Learning what a ParB/Sulfiredoxin domain binder needs, one substitution at a time

The target is the ParB/Sulfiredoxin domain-containing protein from Acaryochloris, and the binder is an antibody Fv with a heavy and a light chain, each numbered sequentially from its first residue.

Target sequence: MSIHRYDLQLTENLSISKIKIDQEIQVLSKSNDAVISEFAEAMRKGADFPPITVFYDGSEYWLADGFSRIKAKEANGDSYILAEVEFGSRHEAKLYAVVTNTNQKSN

Starting design, heavy chain then light chain: VH: EVQLVQSGAEVKKPGDSLKISCKGSGYTFTSYKIGWVRQKPGKGLEWMGIINPKSSTPRYSPSSLGQVSISVDKSISTAYLQWSSLKASDTAMYYCARVEFSLIGGQLSASFVYWGQGTLVTVSS VL: QSVLTQPPSVSAAPGQKVTISCSGSNSNIGKAGVSWYQQLPETAPKLLIYENNKRPSGIPDRFSGSKSGTSATLGITGLQTGDEADYYCGTLDFSNHHAVFGTGTKVTVL

Here is the predicted structure of the unmutated complex.
Amino acid sequence: MSIHRYDLQLTENLSISKIKIDQEIQVLSKSNDAVISEFAEAMRKGADFPPITVFYDGSEYWLADGFSRIKAKEANGDSYILAEVEFGSRHEAKLYAVVTNTNQKSN
Amino acid sequence: EVQLVQSGAEVKKPGDSLKISCKGSGYTFTSYKIGWVRQKPGKGLEWMGIINPKSSTPRYSPSSLGQVSISVDKSISTAYLQWSSLKASDTAMYYCARVEFSLIGGQLSASFVYWGQGTLVTVSS
Amino acid sequence: QSVLTQPPSVSAAPGQKVTISCSGSNSNIGKAGVSWYQQLPETAPKLLIYENNKRPSGIPDRFSGSKSGTSATLGITGLQTGDEADYYCGTLDFSNHHAVFGTGTKVTVL
């Protein structure tokens, strides 16, 4: 578990089963299957990936960034993923995901 | 040495705009969140909001939402608190602080670890 | 914004012990770590206790913290005149996903 070239805040190795995805965000997270397969292969070969971003609302962890990475981990049968943990609700995770996705597209 | 240095005291009138600053040094600015806390004369500490400098995403208290703007300029390691139209009730000391999050026994904990010296804002007609 | 309730003031003679309570709820102290801050007259607050009961470097062990259920307590033993200050608890509130400070307690050394 080594994360190169990234400034880190609170990070945890989270069980994937604890990570929820808002249904509206699930539509935005439709990843290219080729990208997921490429990420999964790279992970199997030991590539380092940046942590995903989740928001913790006091009960649940809501995915906000890293949709292809979590799907790649699932495809490899992994149970855990490194995550940066933000303080906030499902709503804040959704806003984060929308802003992040929009900034990528507007670039 | 970690330092948060705030801009100087301000004397303003109702309706004026204002932007105050908080410059961090001695650490990687994008690795820690910055919180804003106000203290009205003779009163206690009141959390106003927080910003993650990495993503530039702020969060506001109910009393601050729509009343102030929190932002960062990563290139100069500086956080800002900004009003478009000050009110007399905005008279207060304003502190920035570096906020650190941790997990202890599965519970999230936040600590305001390093504090700026404060910026006194006086708004009077 | 949620409120963490503290007594307005406490006082004791030098060398004595004081305790300061911080009353919250299941949505804050019951689910989140507690921190404590000392604010000496005309100064910025300073972190005194974090993660319920831990002391940063430089804070003497006569300052202690604990929590039980929805309440937290700061203890100060061996009270000194330099301890005259306002003290605030702080935590996260998961009902609104905000940080919150207590109402503050003035400690007076008699």
């Amino acid at each position: 578990m080594s994360i190169h070239r990234y400034d880190l805040q609170l990070t945890e190795n989270l069980s994937i089963s604890k990570i929820k995805i808002d249904q509206e965000i699930q539509v935005l997270s439709k990843s290219n299957d080729a990208v997921i397969s490429e990420f999964a292969e790279a992970m199997r070969k030991g590539a380092d990936f940046p942590p995903i971003t989740v928001f913790y609302d006091g009960s649940e962890y809501w995915l906000a960034d890293g949709f292809s990475r979590i799907k790649a981990k699932e495809a490899n049968g992994d149970s855990y993923i490194l995550a940066e943990v933000e303080f906030g609700s499902r709503h804040e995770a959704k806003l984060y995901a929308v802003v992040t996705n929009t900034n990528q597209k507007s670039n | 040495e970690v330092q948060l240095v705030q801009s100087g005291a301000e004397v303003k009138k109702p309706g004026d705009s204002l932007k105050i600053s908080c410059k961090g040094s001695g650490y990687t600015f994008t690795s820690y969140k910055i919180g804003w806390v106000r203290q009205k004369p003779g009163k206690g500490l009141e959390w106003m909001g927080i910003i993650n400098p990495k993503s530039s995403t702020p969060r506001y208290s109910p009393s601050s939402l729509g009343q102030v703007s929190i932002s960062v300029d990563k290139s100069i390691s500086t956080a800002y608190l900004q009003w478009s139209s000050l009110k007399a009730s905005d008279t207060a000391m304003y502190y920035c602080a570096r906020v650190e999050f941790s997990l202890i026994g599965g519970q999230l904990s936040a600590s305001f670890v390093y504090w700026g010296q404060g910026t006194l804002v006086t708004v009077s007609s | 914004q949620s409120v963490l309730t503290q007594p307005p003031s406490v006082s004791a003679a030098p060398g004595q012990k004081v305790t300061i309570s911080c009353s919250g709820s299941n949505s804050n102290i019951g689910k989140a770590g507690v921190s404590w801050y000392q604010q000496l007259p005309e100064t910025a607050p300073k972190l005194l206790i974090y993660e319920n009961n831990k002391r940063p470097s430089g804070i003497p062990d006569r300052f202690s913290g604990s929590k039980s259920g929805t309440s937290a307590t700061l203890g100060i033993t061996g009270l000194q005149t330099g301890d005259e200050a306002d003290y605030y608890c702080g935590t996260l509130d998961f009902s609104n996903h905000h940080a919150v400070f207590g109402t503050g307690t003035k400690v007076t050394v008699l």

Every structure here is a computed model, and whether each change helps or hurts binding was also predicted by computation, with no measurement to confirm it.

Q: The starting design is the current lead. In it, heavy K33, in the first heavy CDR, hydrogen-bonds to the target's Q9 and forms a salt bridge with the target's E86. Imagine a version of this binder that differs from the lead only by heavy K33R. How would its affinity for the target compare?

A: It is predicted to be lower, so K33 stays. In the model, R33 keeps both the Q9 hydrogen bond and the E86 salt bridge, and its side chain adds a hydrogen bond to the backbone of the target's V85. Elsewhere, heavy R59 no longer packs against the target's E92, although their salt bridge remains. The contact list would not lead you to expect a loss. Perhaps the bulkier arginine fits less comfortably here, but that is only an inference.

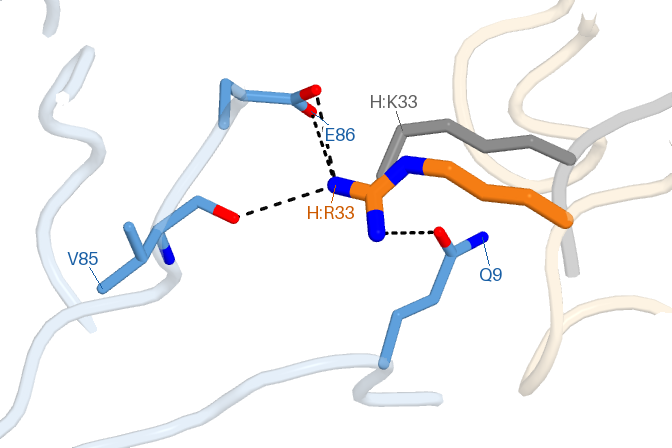
Heavy K33R beside the target's Q9, V85 and E86, with the old side chain in gray, the new one in orange and the target's residues in blue. These views use one predicted model apiece and draw its polar contacts as dashes; the text counts only contacts that most of the models share.

Q: Heavy K54, in the second heavy CDR, makes a salt bridge with the target's E84. Tell me if heavy K54R compromises binding.

A: No, binding is predicted to stay about the same, and the current lead is kept. R54 forms the same salt bridge with E84, while heavy L103 picks up some packing against the target's L10. A likely reading is that this spot needs a positive charge to face the glutamate, and either basic residue supplies one.

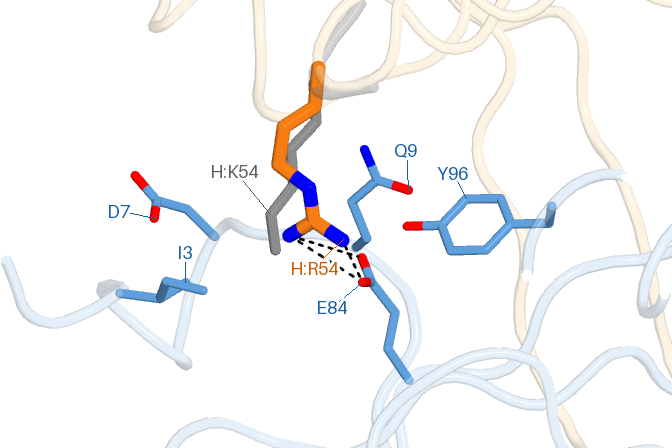
Heavy K54R, with the target's E84 and the nearby I3, D7, Q9 and Y96.

Q: Heavy T28, in the first heavy CDR, packs against the target's D7. How would you characterise the impact of heavy T28A on the bound state?

A: The bound state is predicted to be essentially unaltered, and T28 remains in the lead. The smaller A28 has no lasting contact with the target, so the packing on D7 is gone. Since the prediction barely moves, that contact was probably contributing little. A contact seen in a model is not necessarily one that binding depends on.

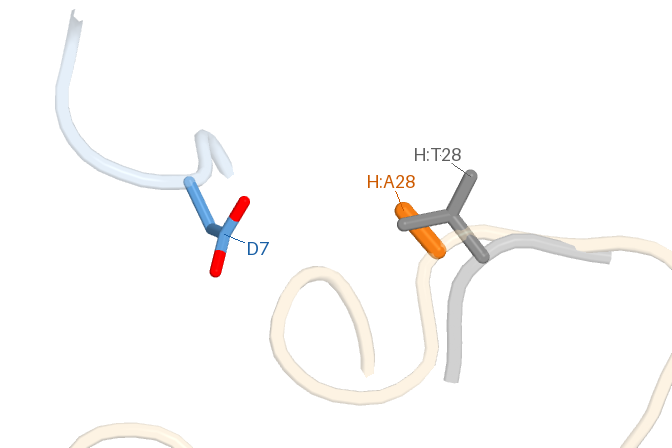
Heavy T28A and the target's D7.

Q: Back to heavy K33, with its hydrogen bond to the target's Q9 and its salt bridge to the target's E86. Is the heavy K33S variant predicted to bind the target more strongly?

A: No, it is predicted to bind much more weakly, and the lead keeps K33. The modelling does not settle on a trustworthy bound arrangement for this variant, so there are no new contacts to interpret. Serine is short and uncharged, so it cannot form a salt bridge with E86, and that is a plausible reason for the large drop.

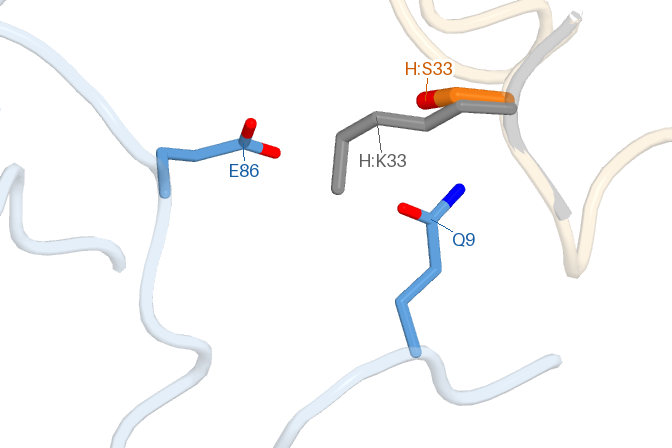
Heavy K33S laid onto the earlier design's pose, near the target's Q9 and E86.

Q: Heavy T30, also in the first heavy CDR, uses its backbone to hydrogen-bond to the target's Q9. Should heavy T30Y be considered a gain-of-binding variant?

A: No, the predicted effect is neutral, and T30 is retained. Y30 makes the same backbone hydrogen bond to Q9, and its large aromatic side chain adds no listed contact. Because the interaction belongs to the backbone, changing the side chain can leave it intact, which probably explains the flat result.

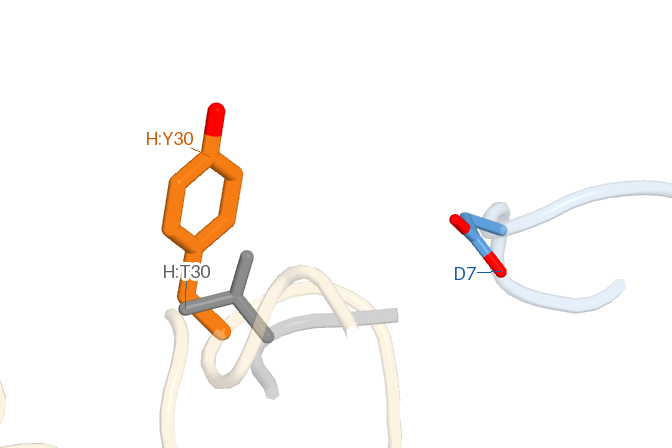
Heavy T30Y and the target's D7.

Q: Heavy L103, in the third heavy CDR, packs against the target's E12. Please excuse the basic question, but what does heavy L103K do to affinity for the target?

A: It is predicted to leave it roughly alone, so L103 stays. K103 gains a good deal locally: a salt bridge with E12, a hydrogen bond to the target's Y61 and packing on the target's L10. Heavy T57 also comes to pack on the target's V99. Against that, heavy T30 and N52 lose their hydrogen bonds to the target's Q9, and heavy R59 loses its salt bridge with the target's E92. The gains and losses may offset one another. Matching a charge at one point does not guarantee a better interface overall.

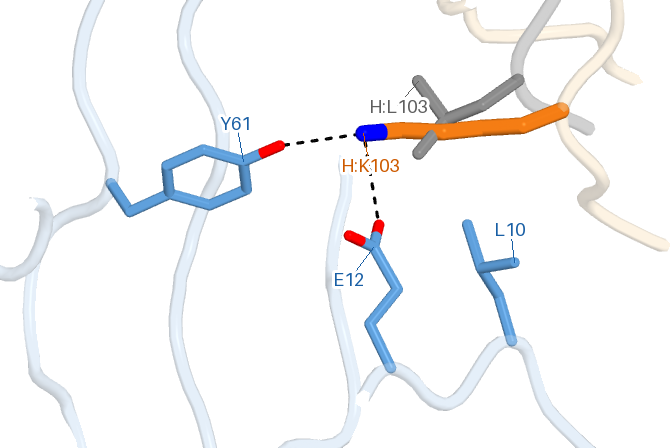
Heavy L103K with the target's L10, E12 and Y61.

Q: Heavy T57, in the second heavy CDR, has no lasting contact with the target in the current lead. Imagine a version of the binder that differs from the lead only by heavy T57F. How would its affinity compare?

A: It is predicted to be higher, so heavy T57F is carried forward and the design containing it becomes the current lead. F57 packs against the target's F55, L95 and Y96, a largely hydrophobic and aromatic group. A large nonpolar ring suits such neighbours better than a small polar threonine, which is the likely source of the gain. The binder's pose on the target also shifts, so the new packing may not be the whole story.

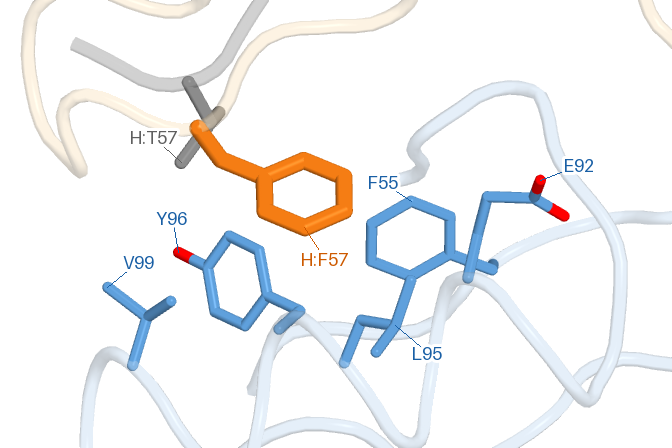
Heavy T57F among the target's F55, E92, L95, Y96 and V99.

Q: With F57 in place, heavy K33 still hydrogen-bonds to the target's Q9 and pairs with the target's E86. Tell me if heavy K33S compromises binding in this new lead.

A: Yes, binding is predicted to be compromised, and K33 is kept again. This time the variant can be modelled in place, and S33 makes only slight contact with Q9 and none with E86. That agrees with the earlier inference that a short, neutral side chain cannot replace lysine's charge and reach. The added packing from F57 does not remove the need for K33.

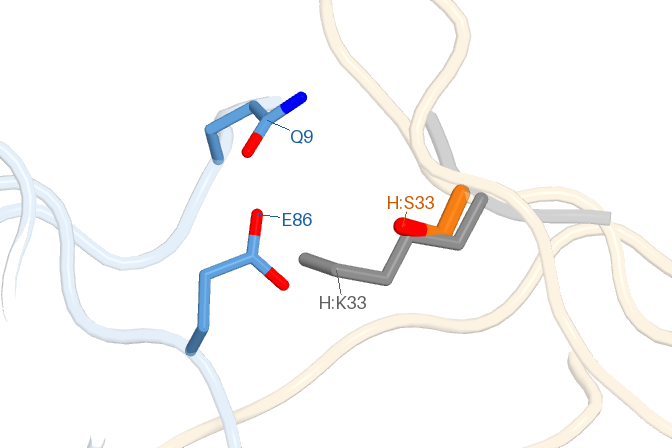
Heavy K33S in the F57-containing design, near the target's Q9 and E86.

Q: Next door, heavy Y32 hydrogen-bonds through its side chain to the backbone of the target's Y6 and D7, and packs on the target's D7 and L8. How would you characterise the impact of heavy Y32W on the bound state?

A: The bound state is predicted to be about as stable as before, and Y32 stays in the lead. W32 keeps the packing on L8 but loses the hydrogen bonds and the contact with D7. The aromatic surface that remains on L8 may make up for the lost polar contacts.

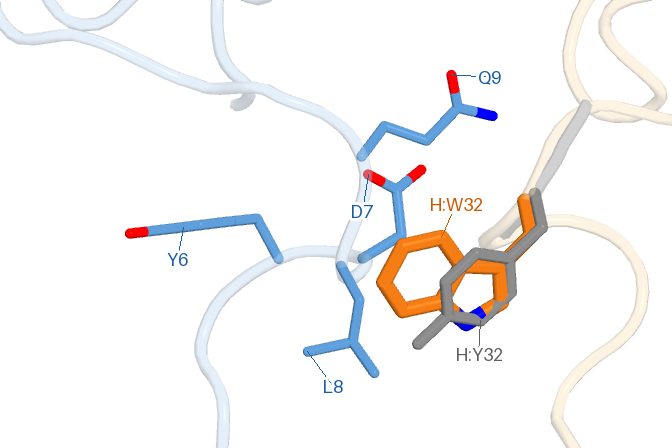
Heavy Y32W with the target's Y6, D7, L8 and Q9.

Q: Heavy G106, in the third heavy CDR, only grazes the target's Y56. Is the heavy G106F variant predicted to bind the target more strongly?

A: No, it is predicted to be comparable, so G106 is kept. Despite its much larger aromatic side chain, F106 makes no more than the same glancing contact with Y56. Compare this with heavy T57F: a phenylalanine seems to help where it finds a surface to pack on, and here the model shows none.

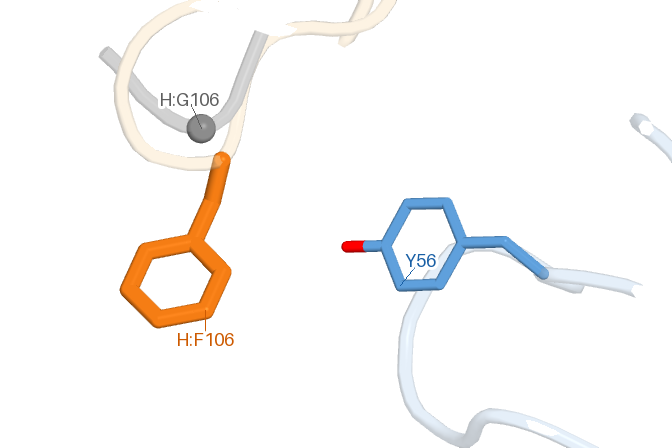
Heavy G106F and the target's Y56.

Q: Light Y50, a framework residue, sits at the edge of the interface and makes only marginal contact with the target's S2. Should light Y50R be considered a gain-of-binding variant?

A: No, the predicted change is neutral, and Y50 remains. R50 has no lasting contact with the target. The side chain of heavy S31 gains a hydrogen bond to the backbone of the target's Y6, but without a visible benefit. The simplest inference is that this position lies too far out to matter much.

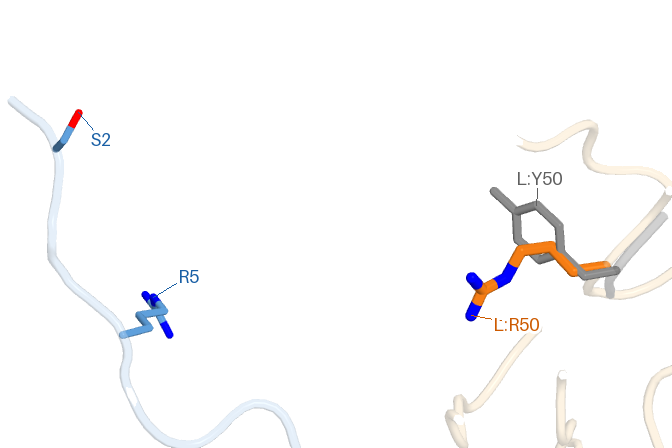
Light Y50R near the target's S2 and R5.

Q: Heavy K33 once more, still bonded to the target's Q9 and paired with the target's E86. Please excuse the basic question, but what does heavy K33Y do to affinity for the target?

A: It is predicted to reduce it, and K33 stays in the lead. Y33 does engage E86, through a hydrogen bond and packing, but it loses the hydrogen bond to Q9 and has no positive charge to pair with the glutamate. A neutral aromatic ring, even a large one that reaches E86, is probably a poor stand-in for the salt bridge.

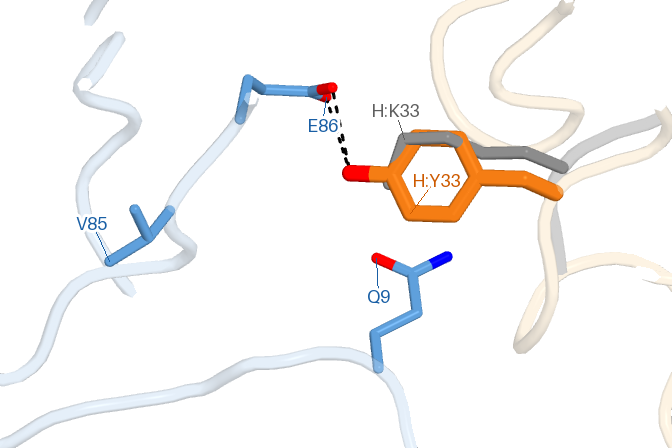
Heavy K33Y with the target's Q9, V85 and E86.

Q: On the other chain, light H97, in the third light CDR, hydrogen-bonds through its side chain to the backbone of the target's D57 and packs on the target's D57, F87, G88 and S89. Imagine a version that differs from the lead only by light H97Y. How would its affinity compare?

A: It is predicted to be higher, so light H97Y is carried forward, and the current lead now holds both F57 in the heavy chain and Y97 in the light chain. Y97 packs on the same four target residues but gives up the hydrogen bond to D57. Heavy S31 also begins to pack on the target's D7. The larger tyrosine ring may cover this patch better, by enough to outweigh the lost hydrogen bond.

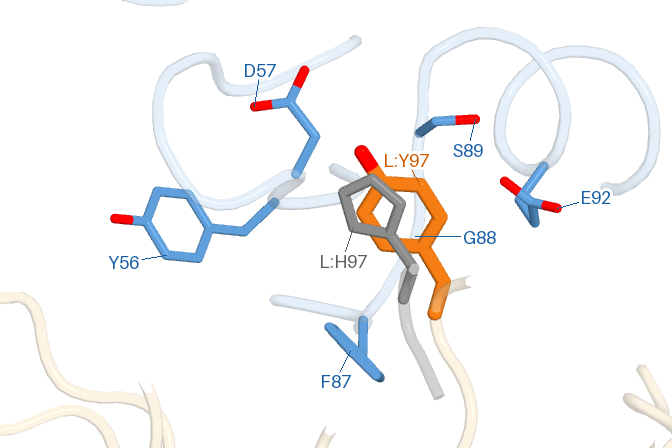
Light H97Y with the target's Y56, D57, F87, G88, S89 and E92.

Q: Light Y97 now packs on the target's D57, F87, G88 and S89. Does it need its hydroxyl group? Tell me if light Y97F, which removes it, compromises binding.

A: No, binding is predicted to be about as strong, and the lead keeps Y97. F97 packs on all four of the same residues. Heavy S31 loses its packing on the target's D7, and light F94 loses its packing on the target's Y56, yet the prediction holds steady. This suggests that the ring matters here and the hydroxyl matters little.

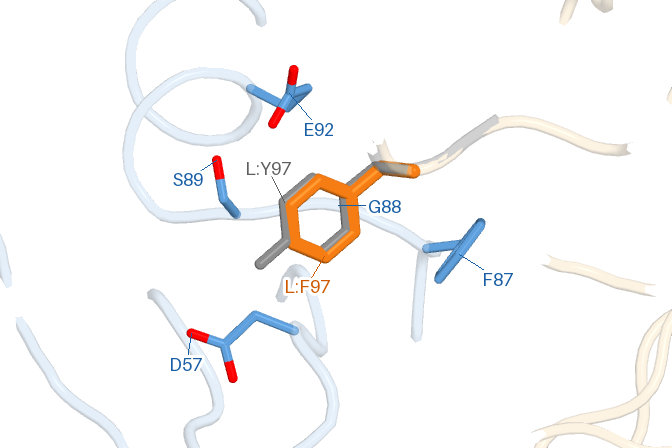
Light Y97F with the target's D57, F87, G88, S89 and E92.

Q: At the same place, light Y97 could give way to a long, charged side chain. How would you characterise the impact of light Y97K on the bound state?

A: The bound state is predicted to be destabilised, so Y97 stays. K97 keeps only the packing on the target's S89, losing D57, F87 and G88. Light F94 also lets go of the target's Y56, as it did with F97 at no apparent cost, while heavy L108 starts to pack on Y56. The likely reason for the loss is that a flexible, charged chain cannot replace the broad contact of an aromatic ring.

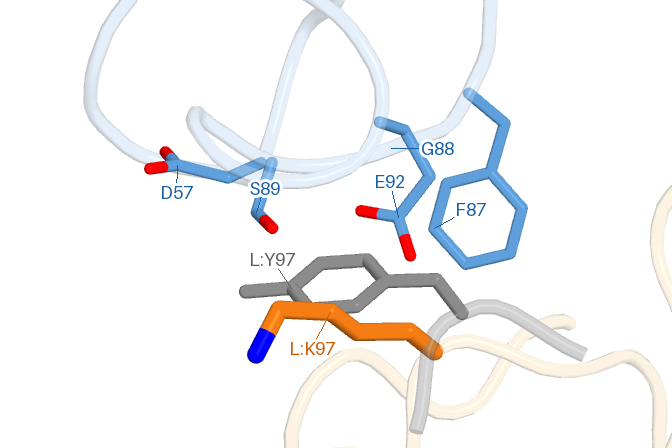
Light Y97K with the target's D57, F87, G88, S89 and E92.

Q: Light D93, in the same loop, makes only a faint contact with the target's F87. Is the light D93G variant predicted to bind the target more strongly?

A: No, it is predicted to bind more weakly, and D93 is retained. G93 has the same faint contact with F87. The listed losses are at heavy S31, which no longer hydrogen-bonds to the backbone of the target's D7 or packs on that residue. The direct contacts do not explain the result, and the cause is best left open.

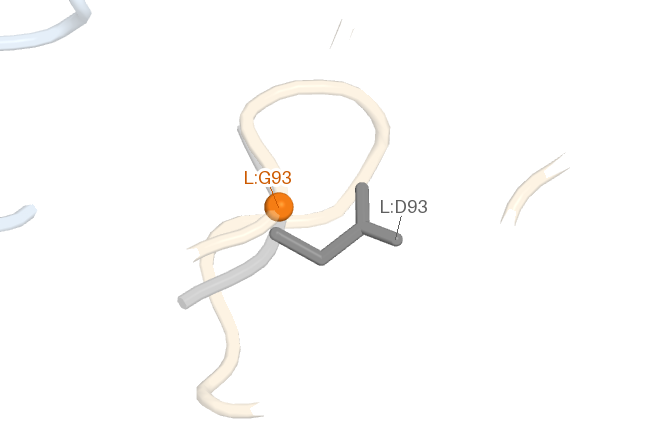
Light D93G, where no target residue is close enough to be drawn.

Q: Finally, heavy T30 again, whose backbone hydrogen-bonds to the target's Q9. Should heavy T30Q be considered a gain-of-binding variant?

A: No, the predicted effect is neutral, and T30 stays. Q30 keeps the backbone hydrogen bond and adds packing on the target's D7, while heavy S31 loses both its hydrogen bond to the D7 backbone and its packing there. One contact with D7 may simply replace another. The same S31 losses accompanied the weaker light D93G design, so they are unlikely to account for that drop by themselves.

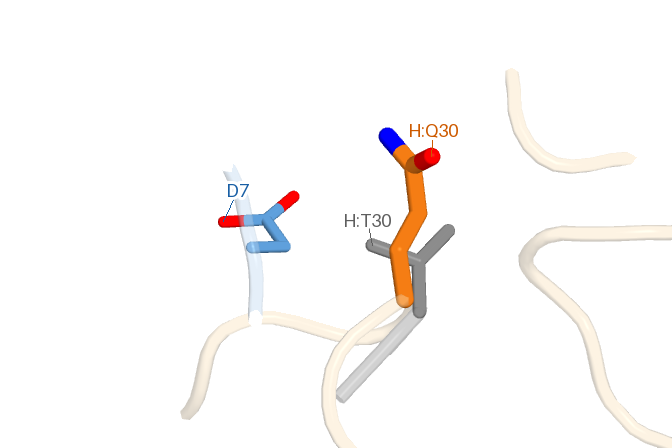
Heavy T30Q and the target's D7.

The best design overall is therefore the starting antibody with two substitutions, heavy T57F and light H97Y. It is predicted to bind far better than the start, and its modelled interface is a confident one.

Final design, heavy chain then light chain: VH: EVQLVQSGAEVKKPGDSLKISCKGSGYTFTSYKIGWVRQKPGKGLEWMGIINPKSSFPRYSPSSLGQVSISVDKSISTAYLQWSSLKASDTAMYYCARVEFSLIGGQLSASFVYWGQGTLVTVSS VL: QSVLTQPPSVSAAPGQKVTISCSGSNSNIGKAGVSWYQQLPETAPKLLIYENNKRPSGIPDRFSGSKSGTSATLGITGLQTGDEADYYCGTLDFSNYHAVFGTGTKVTVL

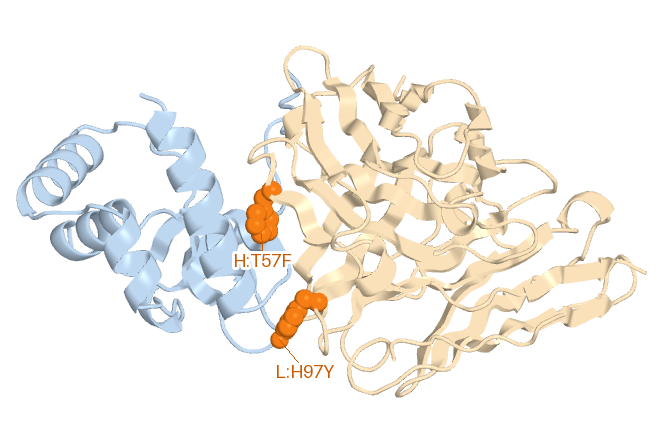
The whole final complex, with the target in pale blue, the binder in pale orange and the side chains that differ from the start as orange spheres.

What does this target want from a binder? The predictions favor a basic residue at heavy 33, and lysine in particular. Serine and tyrosine both fell short there, and so did arginine, even though it kept the salt bridge with the target's E86. Charge seems necessary at this position, but not sufficient. At heavy 54, facing the target's E84, lysine and arginine serve equally well.

The predictions also favor aromatic rings in two places. At heavy 57, phenylalanine reaches the target's F55, L95 and Y96, though no other replacement was tried there. At light 97, tyrosine and phenylalanine are about equal against the target's D57, F87, G88 and S89. Both keep the packing that lysine mostly loses, and tyrosine is predicted to improve on histidine. Light D93 is worth keeping over glycine, for reasons the contacts do not show.

Other positions look tolerant of the changes tried: heavy 28, 30, 32, 103 and 106, and light 50. At heavy 30 the useful contact comes from the backbone, so the side chain has some freedom.

What to avoid, on these predictions, is removing the lysine at heavy 33, putting a lysine into the aromatic site at light 97, or adding bulk where it finds nothing to pack on. Nor is it safe to judge a substitution by counting its new contacts, since heavy K33R and L103K both gained some without any predicted benefit.